Side-chain replacements in a minibinder against an ENTH/VHS family protein

The target is an ENTH/VHS family protein from lamiids.

Target sequence: MASINTNINSGGANIGFHELKKQASFFLKEKIKSARLALTDVTPAQLLAEEATNGDPGCPDARTLKMISKAAFEVDDYWRIVDILHRRLVRFEKMNWRPSYKALIVNRSSKREDNELLFNQ

Starting binder sequence: PEFLVVDPDAIEEVIDAVEAGNEEEVYELLKKAVKELAGALERLLPPLAKGGSPAARRFLRWRFLRRPA

Modelled complex:
């Protein structure tokens, strides 16, 4: 059936242009991730590491850090994660420092957890 | 040996500076810590030292194919 909610703009007359841009940005990012998973050899662990070390405000939460640490038990994903962290570090920029900072956090979390053994197996 | 940052206190110092909002201190400490960790990871990744290169991806596949039975 066709779209039922024809009331998007009128019903959301106070939905600011900012909110519409945020919804479009999220949708586009999800489509890009799906395309990368389908069309390239990236893995979910690699995408997770990229998202955890992006330029957005905030830091990766504990759940995300734990998922990355668990993914690193698989040798292929371990190297993909290390490659992502390395790229974020070598591309350090004063005006875009957050990816590099988050890479430090992700790496510290893996070592510091008494699960330091996760990378040393 | 493991090639992670050798001085975990340096990482904690960066975190403290970020949380305090001391922007100049964040930059200086982060620049140092990032350089140290990048160097450590490069020693772990001889074929991947350039990060994200096509050669690095081929090396990952090559290593996967060479796994012991």

All structures and binding changes described here are computational predictions, not experimental observations.

For the binder replacement Y27F, the predicted outcome is a loss of affinity relative to the starting design. Y27, in helix 2, lies against target F92 and K94. Phenylalanine keeps the ring and removes only the hydroxyl, but the mutant cannot be placed reliably on the target, so contacts do not explain the loss. The starting sequence remains the working design.

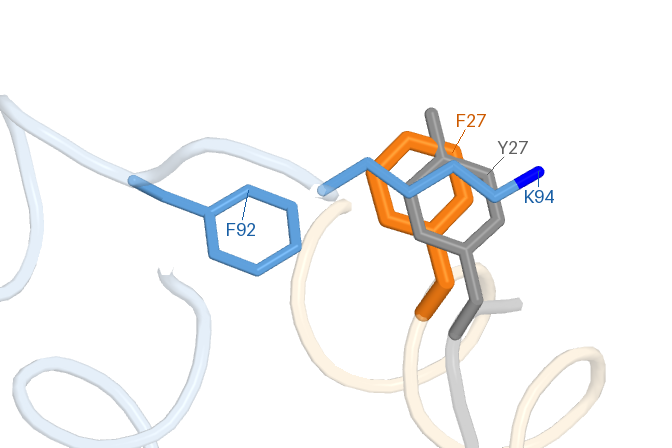
Y27F beside target F92 and K94, with the old side chain in gray, the new one in orange and target residues in blue. Dashes in these pictures mark polar contacts in a single prediction; the text counts only contacts that most of the models share.

With L4V, E12K and L30V together, binding is predicted to suffer. In the working design, loop residue L4 grazes target N107 and K111, E12 in helix 1 forms a salt bridge with target R108, and L30 in helix 2 sits among target F92, W97, Y101 and L104. The mutant has no dependable pose. Charge repulsion at position 12 and poorer filling at position 30 are plausible but inseparable causes, and the set is dropped.

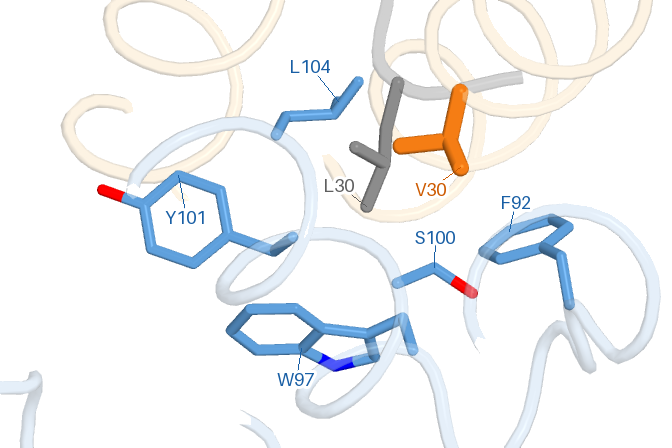
L30V with target F92, W97, S100, Y101 and L104.

Under the L4P replacement, interaction with the target is expected to be strongly favoured. Where leucine only brushes target N107 and K111, proline makes a backbone hydrogen bond to N107. The binder shifts, bringing its P1 against target Y78 and D114 and its F3 against target S110, while its I15 leaves target R108 and its V34 leaves target L104. Proline restricts the backbone and may hold the N-terminal loop in a shape that suits this surface. This mutant becomes the working design.

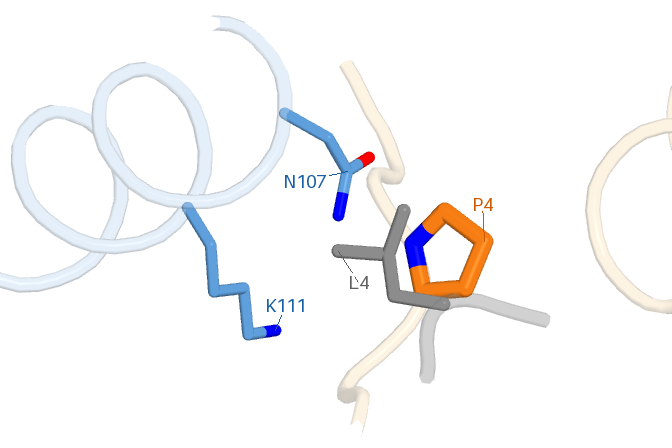
L4P with target N107 and K111.

For the K31R mutant, computed affinity is similar to that of the working design. Either side chain at this helix 2 position rests on target F92, consistent with both offering a long aliphatic stem beneath a positive charge. The salt bridge from binder E24 to target K94 disappears without an evident net cost. K31 is retained.

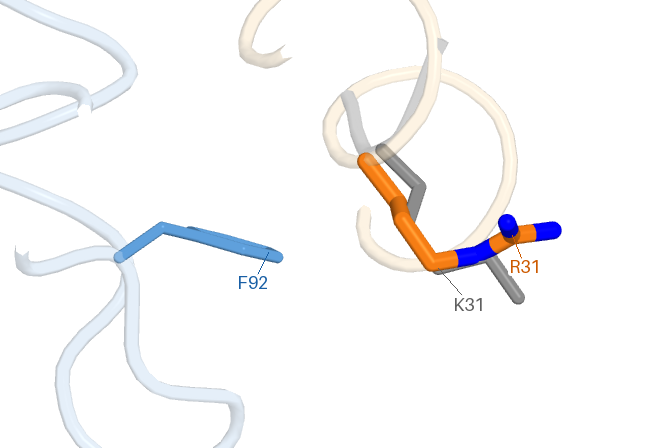
K31R with target F92.

The V34L mutant's modelled grip on the target is far looser than before. V34 in helix 2 contacts target L89 and F92, and leucine keeps both while also reaching L104. The pose changes: binder F3 gains target V82 and binder V6 gains target L104 and a backbone hydrogen bond to N107, but binder P1 loses target A72, F73 and Y78. The larger side chain may prevent the helix from seating as well, despite its added contact. V34 stays.

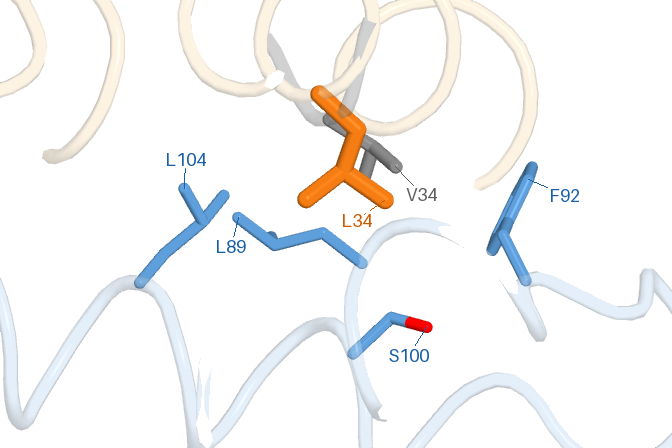
V34L with target L89, F92, S100 and L104.

Turning to L65Q, the prediction is that it does essentially nothing to binding. L65 in helix 3 touches target D76, whereas glutamine finds no lasting partner. A leucine against a charged carboxylate is probably worth little, which would explain why the contact is dispensable. The working design is unchanged.

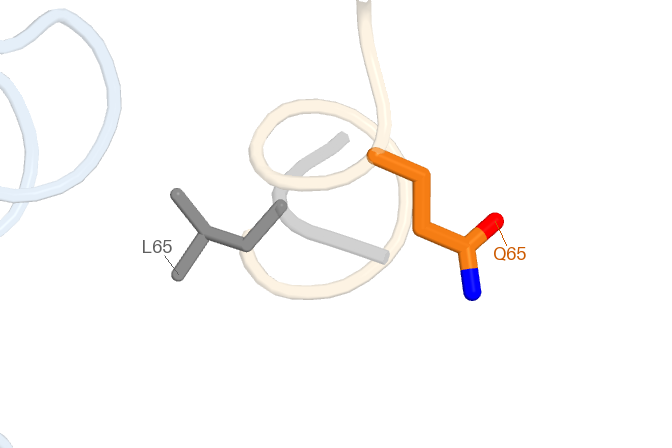
L65Q, with the old binder laid onto the new pose and no target residue near enough to draw.

For I15Y, V34L and E42L combined, the predicted outcome is a large loss of affinity. Beforehand, I15 in helix 1 contacts target Y101 and I105, while in helix 2 V34 meets target L89 and F92 and E42 meets target H86. No reliable arrangement emerges for the mutant. V34L is very unfavourable alone and could account for the result, leaving the effects of the other two unknown. None is kept.

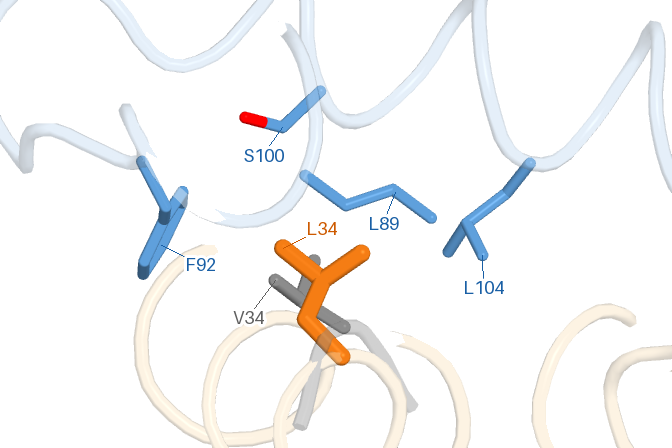
V34L with target L89, F92, S100 and L104.

With I15F, binding is predicted to suffer. Isoleucine lies against target Y101 and I105, but phenylalanine loses I105 and only skims Y101. A new contact between binder A38 and target L89 does not make up the difference. The site appears to suit a compact, branched side chain better than a rigid ring, and I15 remains.

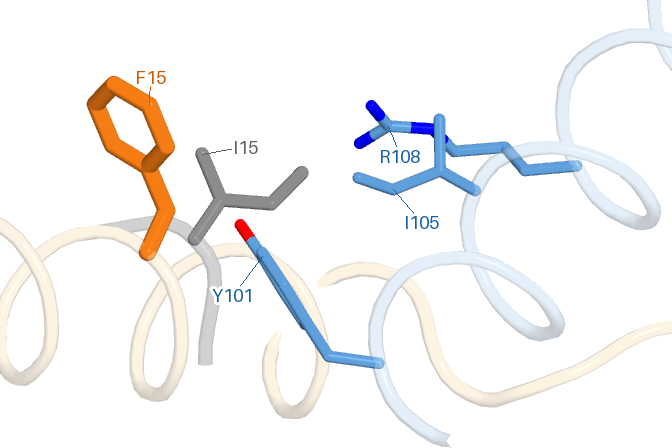
I15F with target Y101, I105 and R108.

Under the replacements V34P, P46E and L65A, interaction is expected to be strongly disfavoured. In the working design, V34 contacts target L89 and F92, P46 in helix 2 contacts target W79, and L65 contacts target D76. The mutant's placement is too uncertain to assign contacts. Proline at position 34 is a likely cause, since it would remove a backbone hydrogen bond within helix 2, but it is not tested alone. The set is discarded.

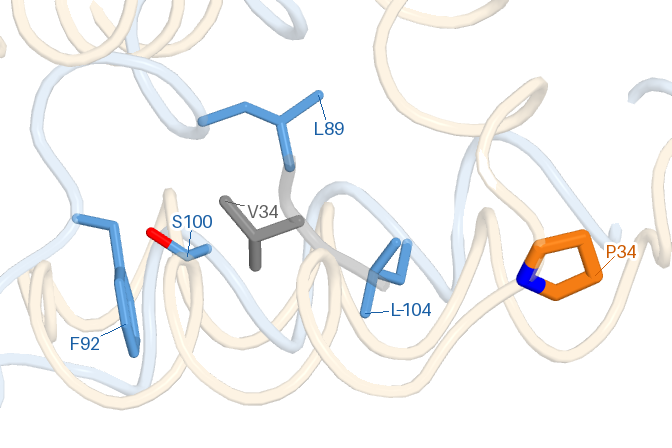
V34P, with the mutant laid onto the earlier design's pose, beside target L89, F92, S100 and L104.

For the F64M mutant, computed affinity is about level with that of the working design. F64 in helix 3 leans on target W79, and methionine makes no persistent contact. As with L65Q, giving up a contact from this end of the helix seems to cost little. F64 is left in place.

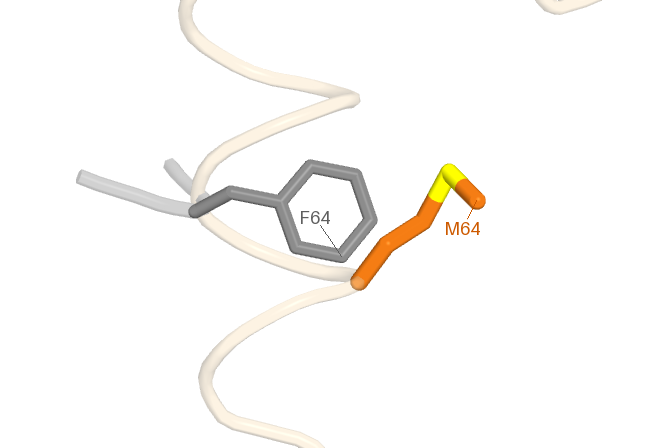
F64M, with the old binder laid onto the new pose and no target residue within drawing range.

With P1I, E24F and L37F, the modelled grip is far looser than before. At the binder's N terminus, isoleucine touches target V75 and Y78, where proline touches A72, F73, Y78 and D114. In helix 2, F24 gives up the salt bridge to target K94 and finds no steady substitute. L37 contacts target L89, L104 and N107, whereas F37 meets target L85, H86 and L89. The binder moves, and its L30 loses target W97. A ring at position 37 may fit poorly, but any of the three could contribute, and none is adopted.

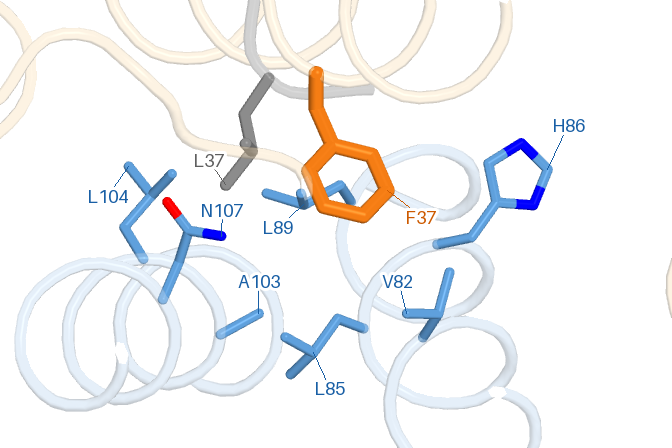
L37F with target V82, L85, H86, L89, A103, L104 and N107.

Turning to V5F, the prediction is that it reduces binding. V5 in the N-terminal loop contacts target K111, and phenylalanine extends to N107 and R108 as well. However, binder P1, F3 and L41 lose target D114, N107 and V82, respectively. The ring seems to win its contacts at the expense of others, and V5 is retained.

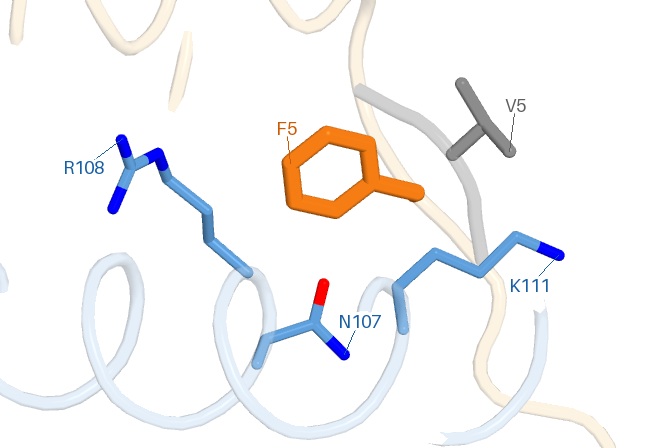
V5F with target N107, R108 and K111.

For E2P, I11L and Y27F together, the predicted outcome is a gain of affinity. In the loop, P2 loses the backbone hydrogen bond that E2 makes to target Y78. In helix 1, I11 contacts only target R108, whereas L11 also reaches the hydrophobic target residues L104 and I105. F27 preserves the contacts with target F92 and K94. Elsewhere, binder F3 gains target V82, binder V6 gains target L104 and a backbone hydrogen bond to N107, and binder P1 leaves target A72, F73 and Y78.

Better packing by L11 is a reasonable explanation, although no mutant isolates it. The same changes at P1, F3 and V6 accompany V34L, so they do not ensure a gain, and Y27F alone is unfavourable in the starting sequence. All three replacements enter the working design.

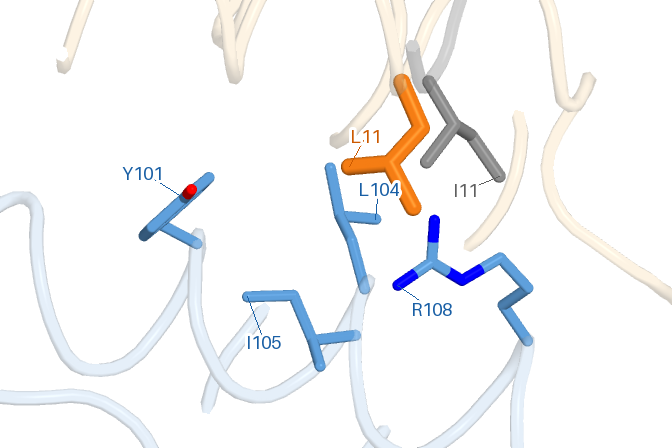
I11L with target Y101, L104, I105 and R108.

With F59K, R63L and R67I, binding is predicted to be essentially unaffected. Positions 59 and 63 in helix 3 and position 67 in the following loop have no stable target contact before or after, which probably explains their tolerance of such different chemistry. Binder L45 gains target W79 while binder A38 loses target L89. The replacements are not carried forward.

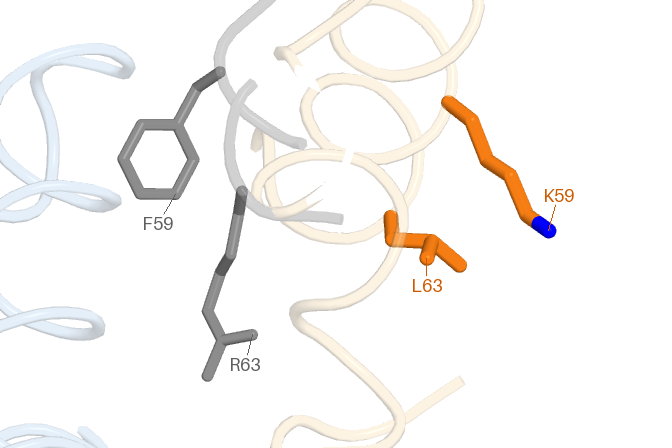
F59K and R63L, with the old binder laid onto the new pose and no target residue close enough to show.

Under the L37Y replacement, interaction is expected to be strongly disfavoured. Leucine spans target L89, L104 and N107, and tyrosine keeps the latter two but loses L89. Binder V6 also loses target L104 and its hydrogen bond to N107. New contacts from binder P2, F3 and R63 to target Y78, I81 and D83, respectively, do not compensate. Together with the mutant containing L37F, this suggests a site shaped for an aliphatic side chain rather than a ring. L37 stays.

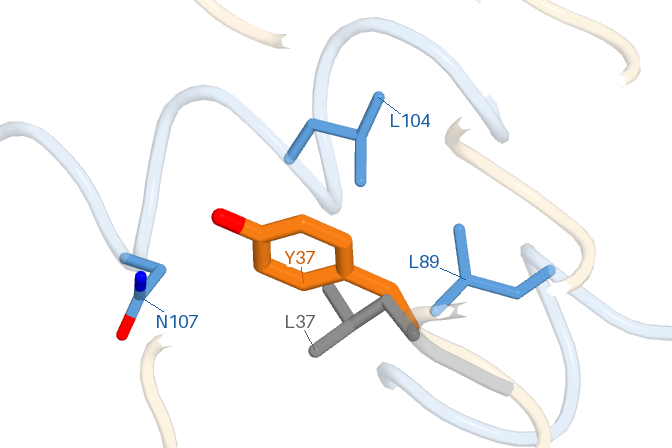
L37Y with target L89, L104 and N107.

For the mutant carrying V6R, L45D and F59P, computed affinity is lower than that of the working design. In the loop, R6 exchanges valine's contact with target L104 and hydrogen bond to N107 for glancing contacts with N107 and K111. In helix 2, L45 lies on target V82 and H86, whereas D45 meets target W79. Position 59, previously free of the target, now grazes its V75. The pose shifts, and binder P4 also loses its hydrogen bond to target N107. Placing charges at two hydrophobic contact positions may be responsible, as may proline in helix 3. The set is dropped.

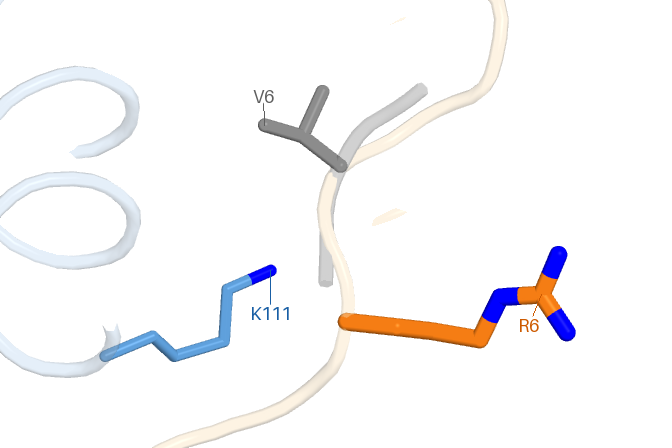
V6R near target K111, with the old binder laid onto the new pose.

With P4L, A55S and F64L, the modelled grip is far looser than before. L4 retains the backbone hydrogen bond to target N107. In helix 3, S55 loses alanine's faint contact with target D41, and L64 meets target V75 and W79, where F64 has no steady partner in the working design. The binder repositions: its P1 regains target A72, F73 and Y78, but its F3 loses target V82 and its V6 loses target L104 and N107. Reversal of the favourable L4P is the likeliest cause, though not isolated here, and would imply that proline contributes through loop shape more than through that hydrogen bond. None is kept.

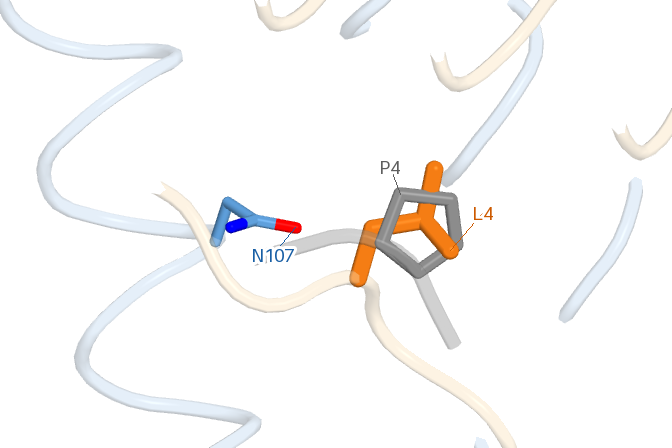
P4L with target N107.

The best design overall carries E2P, L4P, I11L and Y27F. It is predicted to bind far better than the starting design, and its interface is modelled with confidence.

Final binder sequence: PPFPVVDPDALEEVIDAVEAGNEEEVFELLKKAVKELAGALERLLPPLAKGGSPAARRFLRWRFLRRPA

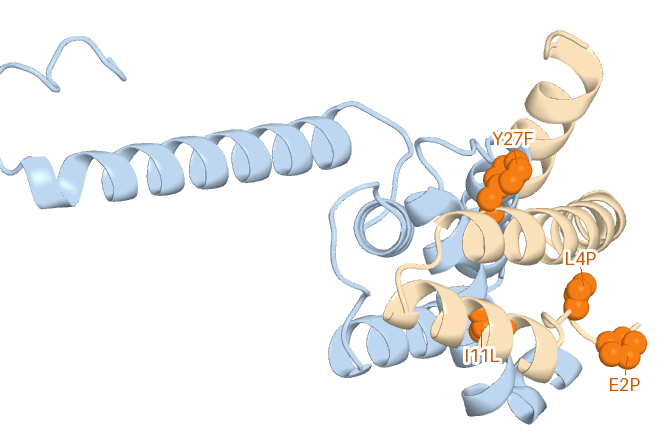
The whole final complex, with the target in pale blue, the binder in pale orange and side chains that differ from the start as orange spheres.

The predictions favour a binder that covers the target's largely hydrophobic face with moderately sized aliphatic side chains. In helix 2, binder L30, V34 and L37 cover target L89, F92, W97, Y101 and L104, and binder L41 and L45 continue across target V82, L85 and H86. In helix 1, binder L11 reaches target L104, I105 and R108, while binder V14, I15 and V18 gather around target Y101. At the edge, an aromatic residue at binder position 27 rests on target F92 and K94. The N-terminal loop does best with proline at position 4, the only replacement favourable on its own, followed by two valines, with P4 and V6 making backbone hydrogen bonds to target N107.

The predictions argue against extra bulk at binder positions 5, 15, 34 and 37, even where it adds contacts. Less certainly, because the evidence comes from combined replacements, they argue against charges at positions 6 and 45 and proline at position 34. Position 31 accepts lysine or arginine, and the replacements at 59, 63, 64, 65 and 67 that are tested apart from the main interface offer no predicted gain.